# Substitutions in a minibinder against a CARD domain-containing protein

The site on this CARD domain-containing protein from Protacanthopterygii posed a mixed chemical problem. Its largely helical surface placed hydrophobic side chains among polar and charged ones, and a partner covering such a surface must compensate for the water it strips from polar groups.

Target sequence: IHHLLGQKNNRVEFVDRHRSALIQTVTMVMPIADDLLQRGMMQGEKYAIIHAARTSQDQMRELYKILNNGEVKSAFYKILQDKERFLVQDLGGSIHTGARAHTHTPSNAE

Starting minibinder, 78 residues: SLSPEEILFHIEIQYRVAKRKVEAKDYTIEQLDKIIDKIKDFIKELEREPDASRKIERALKKLIKDLKKLEKKIKALQ

Backbone model:
Amino acid sequence: IHHLLGQKNNRVEFVDRHRSALIQTVTMVMPIADDLLQRGMMQGEKYAIIHAARTSQDQMRELYKILNNGEVKSAFYKILQDKERFLVQDLGGSIHTGARAHTHTPSNAE
Amino acid sequence: SLSPEEILFHIEIQYRVAKRKVEAKDYTIEQLDKIIDKIKDFIKELEREPDASRKIERALKKLIKDLKKLEKKIKALQ
Repeated sequence: IHHLLGQKNNRVEFVDRHRSALIQTVTMVMPIADDLLQRGMMQGEKYAIIHAARTSQDQMRELYKILNNGEVKSAFYKILQDKERFLVQDLGGSIHTGARAHTHTPSNAE
Repeated sequence: SLSPEEILFHIEIQYRVAKRKVEAKDYTIEQLDKIIDKIKDFIKELEREPDASRKIERALKKLIKDLKKLEKKIKALQ
């Protein structure tokens, strides 16, 4: 149980830590939104708002608004591993690379 | 808003990921086109401030060439 809680915390931390990078780098947002909708973690009204957004960045910004608890964030991470495994690996996925979390912070410039 | 350097950093991530997807045959022309269009739009914004952006503009233009090479590779495999 202790190991399983650590894995969930690492997934949630990944989603929070890489918000800016994921907004900027995920190009195919609707397949992810489809999966969240199918899991019952997204309402149809929010799905429609995401679908209508003009850019992938705005789609991701709208998607992040529904990531409001650890369960949904953990599911989002798992969906990223399935649909964007190379992106997760490049950003330092929690299961394989969690030991290197201390060295590198994106710029905070506006 | 992100600095030009931060935007380039994220586009470089997109390129590295795209290259791996093409090598794994897990790619679409649509995904590559979206990245190319984003880069072209950003180059237009940088040209309003050329002195601050020449190194970044050159890097972005090279990334477009590299992304188009990936598109050619996809078409050759089909």

All structures and effects on binding described here were computed predictions, not measurements. Each candidate was made from, and compared with, the incumbent, the best design up to that point. Residues belong to the binder unless labelled as the target's.

## F42→Y

Predicted affinity rose with F42→Y, and this candidate became the incumbent. The substitution added a hydroxyl to an aromatic ring in helix 2. Neither ring touched the target consistently, so the contacts did not explain the gain.

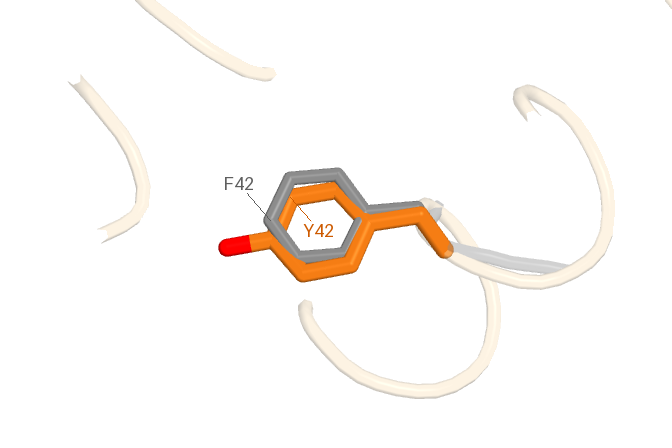
F42→Y, with the old binder laid onto the new pose: old side chain gray, new orange, and target residues blue in close-ups, though none is near enough here. Dashes in these pictures mark polar contacts in a single prediction; the text follows the consensus of the predictions, so the two can differ.

## Q14→T, R16→I and K21→P

Together, Q14→T, R16→I and K21→P were expected to reduce affinity sharply. In helix 1, Q14 had hydrogen-bonded to the backbone of target Q24 and T25, while R16 and K21 had formed salt bridges with target D90 and E84, respectively. The candidate could not be placed reliably on the target. Lost charges and a helix-breaking proline were plausible but inseparable causes.

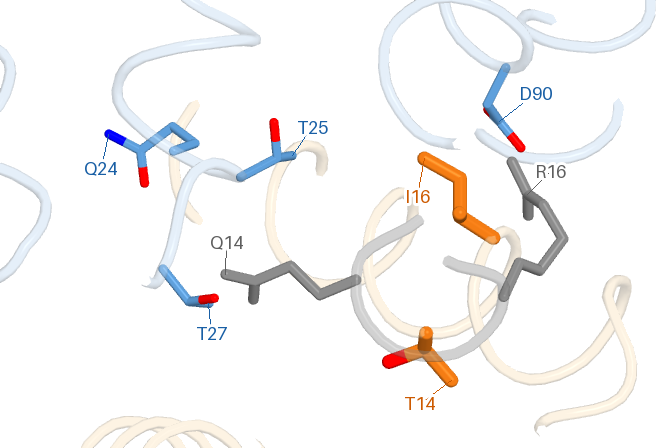
Q14→T and R16→I laid onto the earlier pose, with target Q24, T25, T27 and D90.

## E6→M, F9→H and E30→Q

The candidate carrying E6→M, F9→H and E30→Q was expected to be a weaker binder. Positions 6 and 9 in helix 1 had no lasting target contact before or after. Position 30 in helix 2 lost its faint touch on target M28, and H10 came away from target T25. No substitution could be blamed individually.

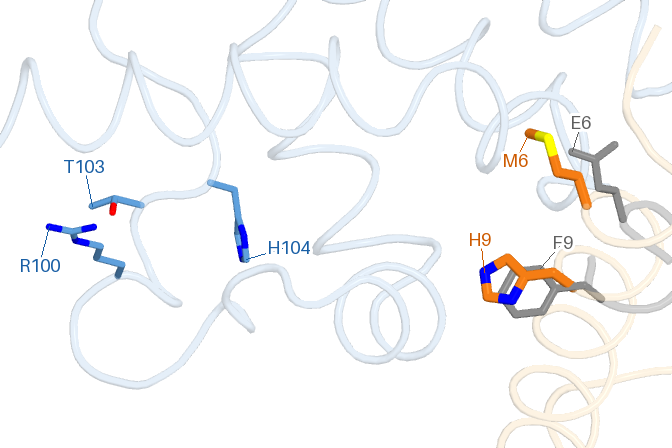
E6→M and F9→H, with target R100, T103 and H104.

## R20→A

With R20→A, predicted affinity fell steeply. This helix 1 arginine had rested against target F86 and hydrogen-bonded to target Q89. Alanine kept only the ring contact, suggesting that arginine's reach and polar tip mattered in this background.

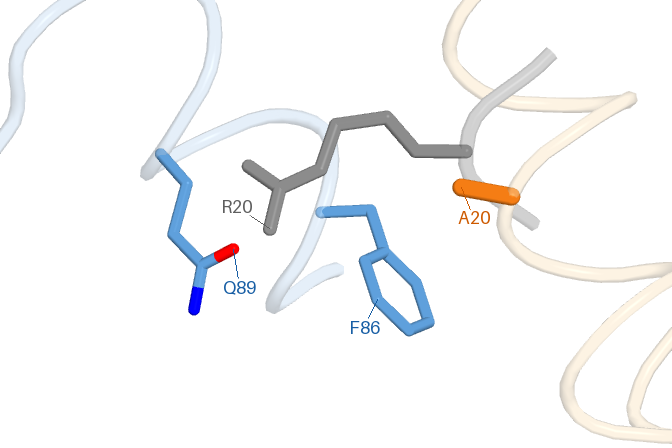
R20→A, with target F86 and Q89.

## E30→A

E30→A was expected to reduce affinity. Glutamate had only grazed target M28, and alanine, like glutamine earlier, lost that contact. So marginal an interaction offered at best a partial explanation.

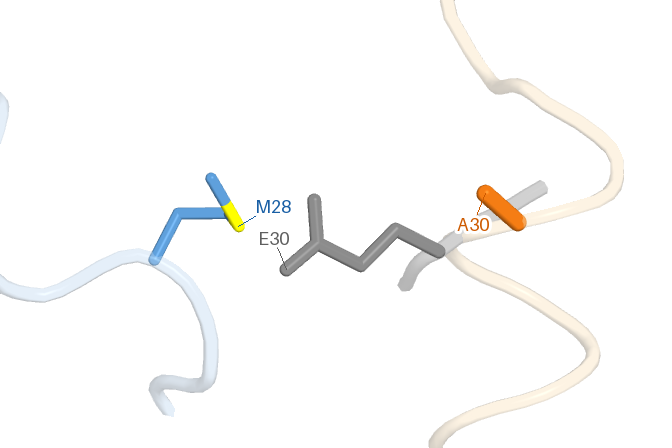
E30→A, with target M28.

## V17→L

A much weaker binder was predicted for V17→L. Both side chains reached from helix 1 to target F86 and L87, but with leucine the binder shifted. R20 gained a salt bridge to target D90 and K38 reached target T27 and S56, while L2 left target Q24 and H10 left target A21 and T25. The larger side chain probably did not fit the original arrangement, conservative though the change looked.

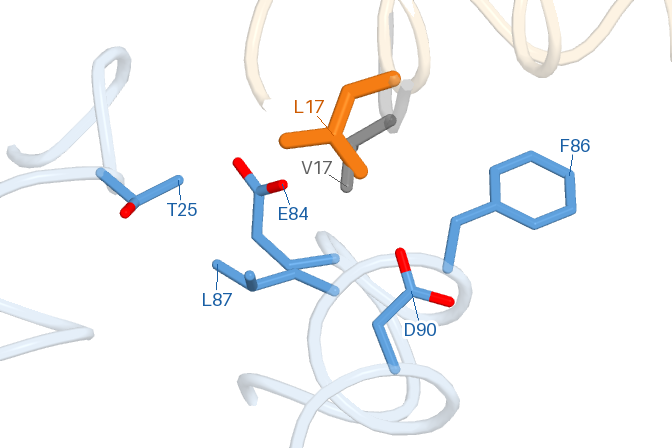
V17→L, with target T25, E84, F86, L87 and D90.

## H10→Y

H10→Y was expected to enhance affinity and was carried forward. Like histidine, this helix 1 tyrosine lay against target A21, Q24 and T25, which its larger ring may have covered better. Elsewhere, K38 traded its bond to the target Q24 backbone for contacts with target T27, S56 and Q57. I13 lost target T25, and K21 lost its salt bridge to target E84.

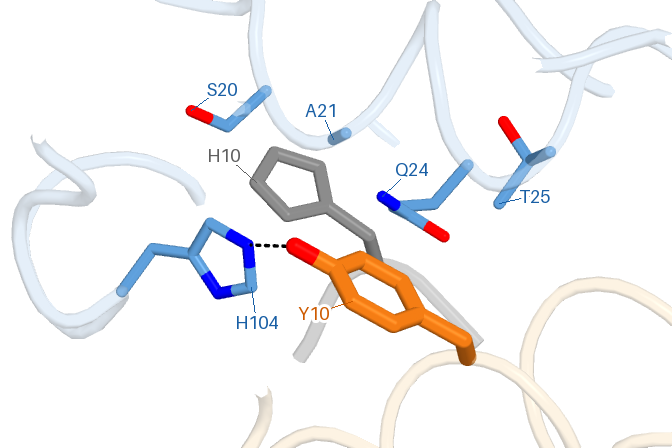
H10→Y, with target S20, A21, Q24, T25 and H104.

## K38→R

Predicted affinity held about level with K38→R, so lysine stayed. From helix 2, arginine still met target T27 and S56 but hydrogen-bonded to the target Q24 backbone instead of target Q57. Either long, positive donor seemed to suit this polar patch.

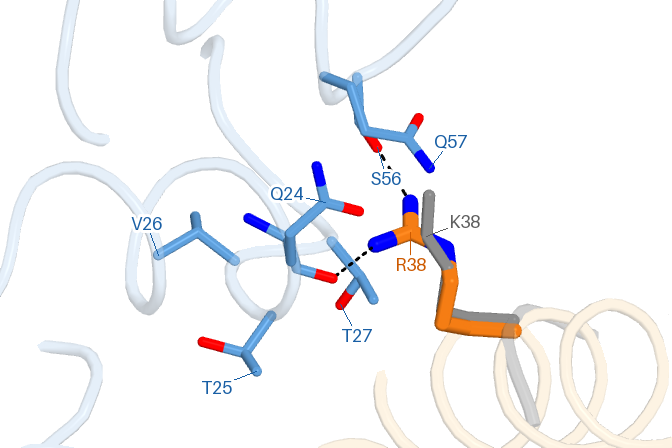
K38→R, with target Q24, T27, S56 and Q57 among the residues drawn.

## K34→T

K34→T made little difference to predicted affinity and was not kept. This helix 2 position exchanged packing against target M28 for target T27, while K38 switched a hydrogen bond from target Q57 to the target Q24 backbone. The exchanges may have balanced out.

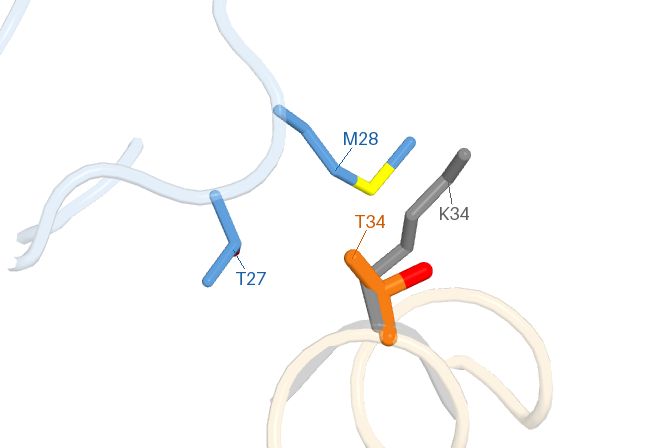
K34→T, with target T27 and M28.

## Q31→D

The Q31→D candidate was expected to bind about as well as the incumbent, which remained. Aspartate preserved this helix 2 contact with target M28. It also brought negative charge near target E84, apparently at little net cost.

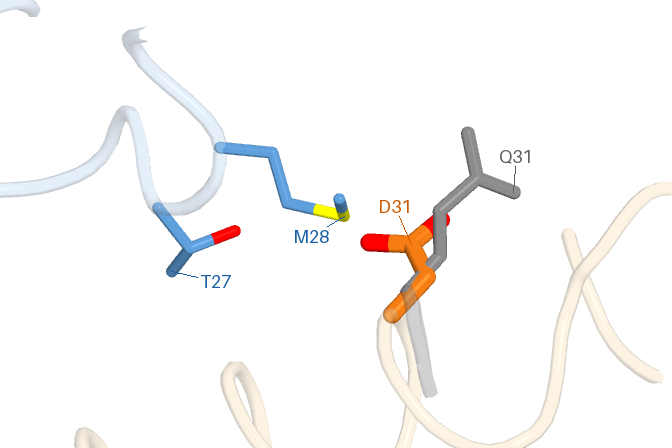
Q31→D, with target T27 and M28.

## R20→V

R20→V caused a large fall in predicted affinity. Like alanine, valine touched target F86 but could not hydrogen-bond to target Q89. A24, D26 and E30 also lost their respective contacts with target F86, R85 and M28. Although I13, K21 and K38 recovered earlier interactions, a short hydrophobic side chain again seemed insufficient in this setting.

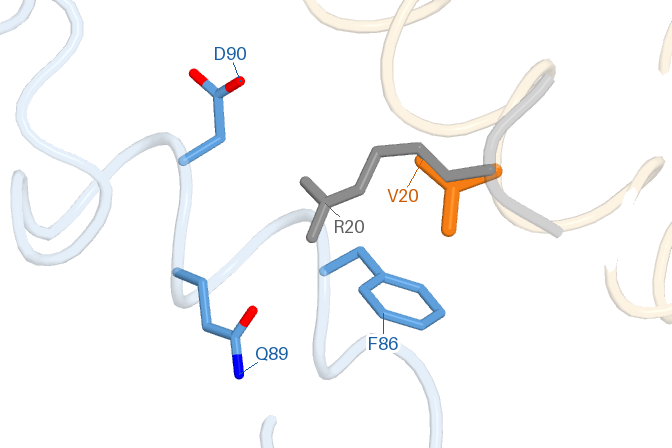
R20→V, with target F86, Q89 and D90.

## L2→F

L2→F was expected to give a weaker binder. In the N-terminal loop, leucine had just brushed target Q24, whereas phenylalanine settled against target Q24 and A109. Y42 lost a hydrogen bond it had by then formed to the target Q24 backbone, and K38 bonded there instead of to target Q57. The added bulk may have disturbed this polar network.

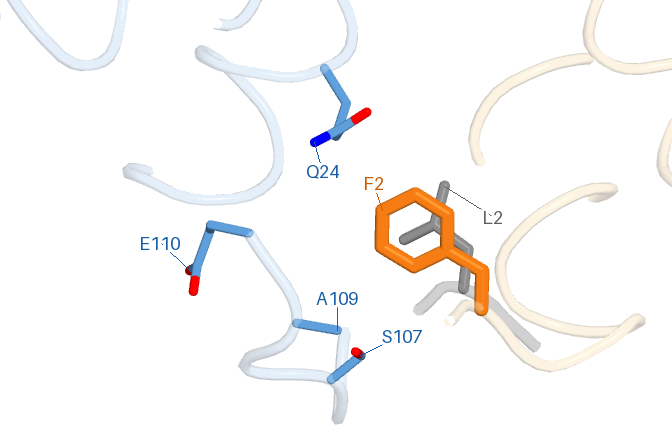
L2→F, with target Q24, S107, A109 and E110.

## Q14→S

Q14→S left predicted affinity essentially unchanged and was not adopted. Glutamine had leaned on target T25 and bonded to its backbone, while serine scarcely reached it. That bond may have been dispensable, or offset by new packing of I13, R16 and K38 against target L91, D90 and T25, respectively.

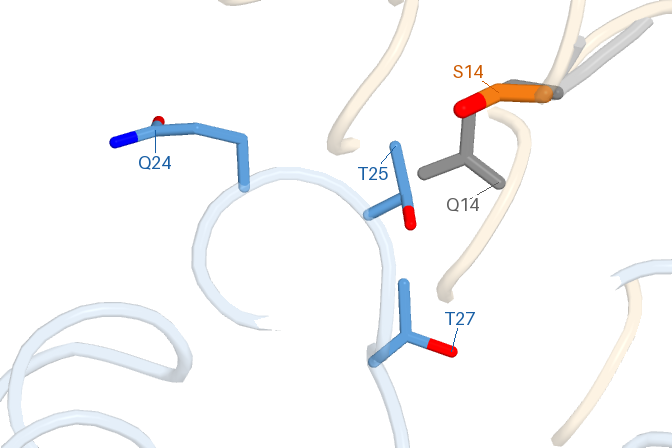
Q14→S, with target Q24, T25 and T27.

## R16→A

Predicted affinity fell with R16→A. The salt bridge to target D90 gave way to a glancing contact, with no other changes at the interface. This suggested that the charge pairing was useful.

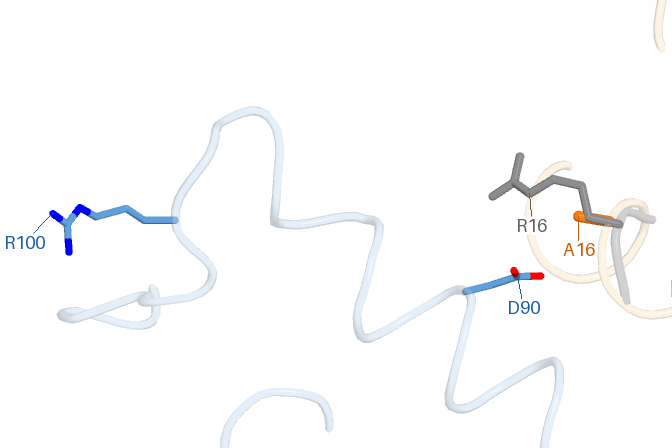
R16→A, with target D90 and R100.

## Y42→T

Y42→T was predicted to be roughly neutral for affinity, and tyrosine was retained. Threonine gave up tyrosine's hydrogen bonds to the backbone and side chain of target Q24. K38 lost its bond to target S56, while I13 regained target T25. Tyrosine's bonds thus appeared inessential, perhaps because water could replace them.

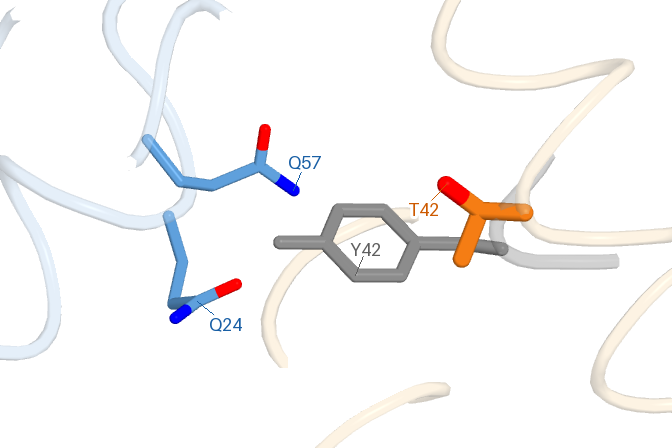
Y42→T, with target Q24 and Q57.

## Y10→F, Q14→L and K21→R

Combining Y10→F, Q14→L and K21→R was expected to yield a stronger binder, and all three entered the incumbent. F10 kept the ring contacts with target A21, Q24 and T25 without a hydroxyl. L14 lay against target T25 without glutamine's backbone bond. Where K21 had only rested on target F86, R21 added a salt bridge to target E84 and a hydrogen bond to the target K83 backbone.

D26 also gained contact with target F86, and K38 and Y42 made new interactions with target Q57. Nonpolar packing and arginine's broad guanidinium group could both have helped, but no substitution was tested alone.

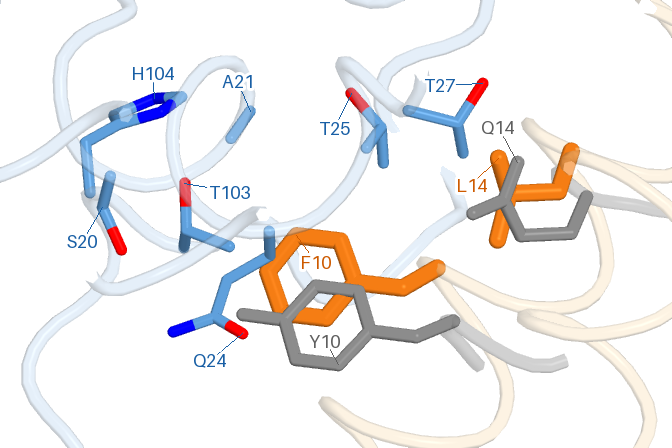
Y10→F and Q14→L, with target residues including A21, Q24, T25 and T27.

## F9→A, R20→A and R21→K

Predicted affinity barely moved with F9→A, R20→A and R21→K, and the incumbent stood. Position 9 still had no stable target contact. A20 and K21 both touched target F86, but the polar links to target Q89, K83 and E84 disappeared, as did K38's packing against target Q57.

The contacts did not explain this tolerance, given the large predicted cost of R20→A earlier. Its effect apparently depended on the newer background or on the accompanying substitutions.

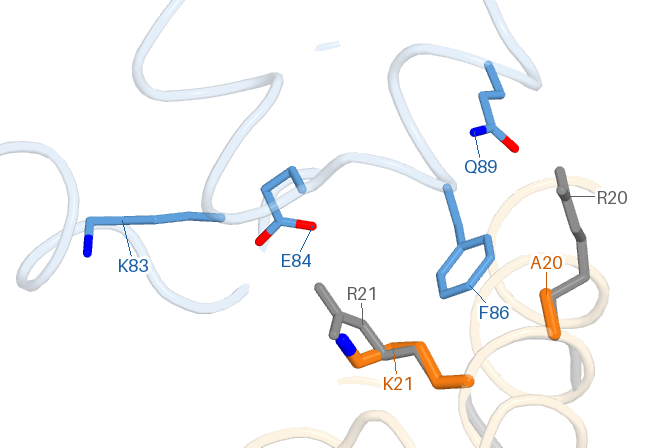
R21→K and R20→A, with target K83, E84, F86 and Q89.

## H10→F, Q14→L, K21→R and F42→Y together

The best design overall differed from the start by H10→F (by way of tyrosine), Q14→L, K21→R and F42→Y. It was expected to be a far stronger binder than the starting design, and its interface was modelled with confidence.

Final sequence: SLSPEEILFFIEILYRVAKRRVEAKDYTIEQLDKIIDKIKDYIKELEREPDASRKIERALKKLIKDLKKLEKKIKALQ

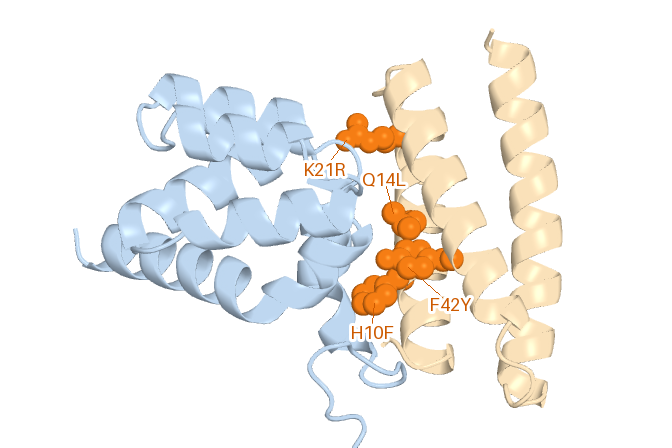
The whole final complex, with the target pale blue, the binder pale orange and side chains that differ from the start as orange spheres.

## What this target wants from a binder

The predictions favored an interface carried mainly by helix 1. Its nonpolar part was a six-membered aromatic ring at position 10 over target A21, Q24 and T25, and a compact valine at 17 against target F86 and L87. Around these, they favored arginine at 16 for target D90 and at 20 for target F86 and Q89, although one combination tolerated losing R20. Leucine at 14 and arginine at 21 were favored as a set with F10.

Helix 2 was more permissive. Lysine or arginine served at 38, and the substitutions at 31 and 34 were neutral. At 42, tyrosine was preferred to phenylalanine, though threonine later did about as well. Glutamate at 30 was worth keeping.

The predictions argued against extra bulk at 17 or 2, against removing the charge at 16, and against shortening R20 on its own. Proline within helix 1 was also suspect, on general chemical grounds and from one combined candidate.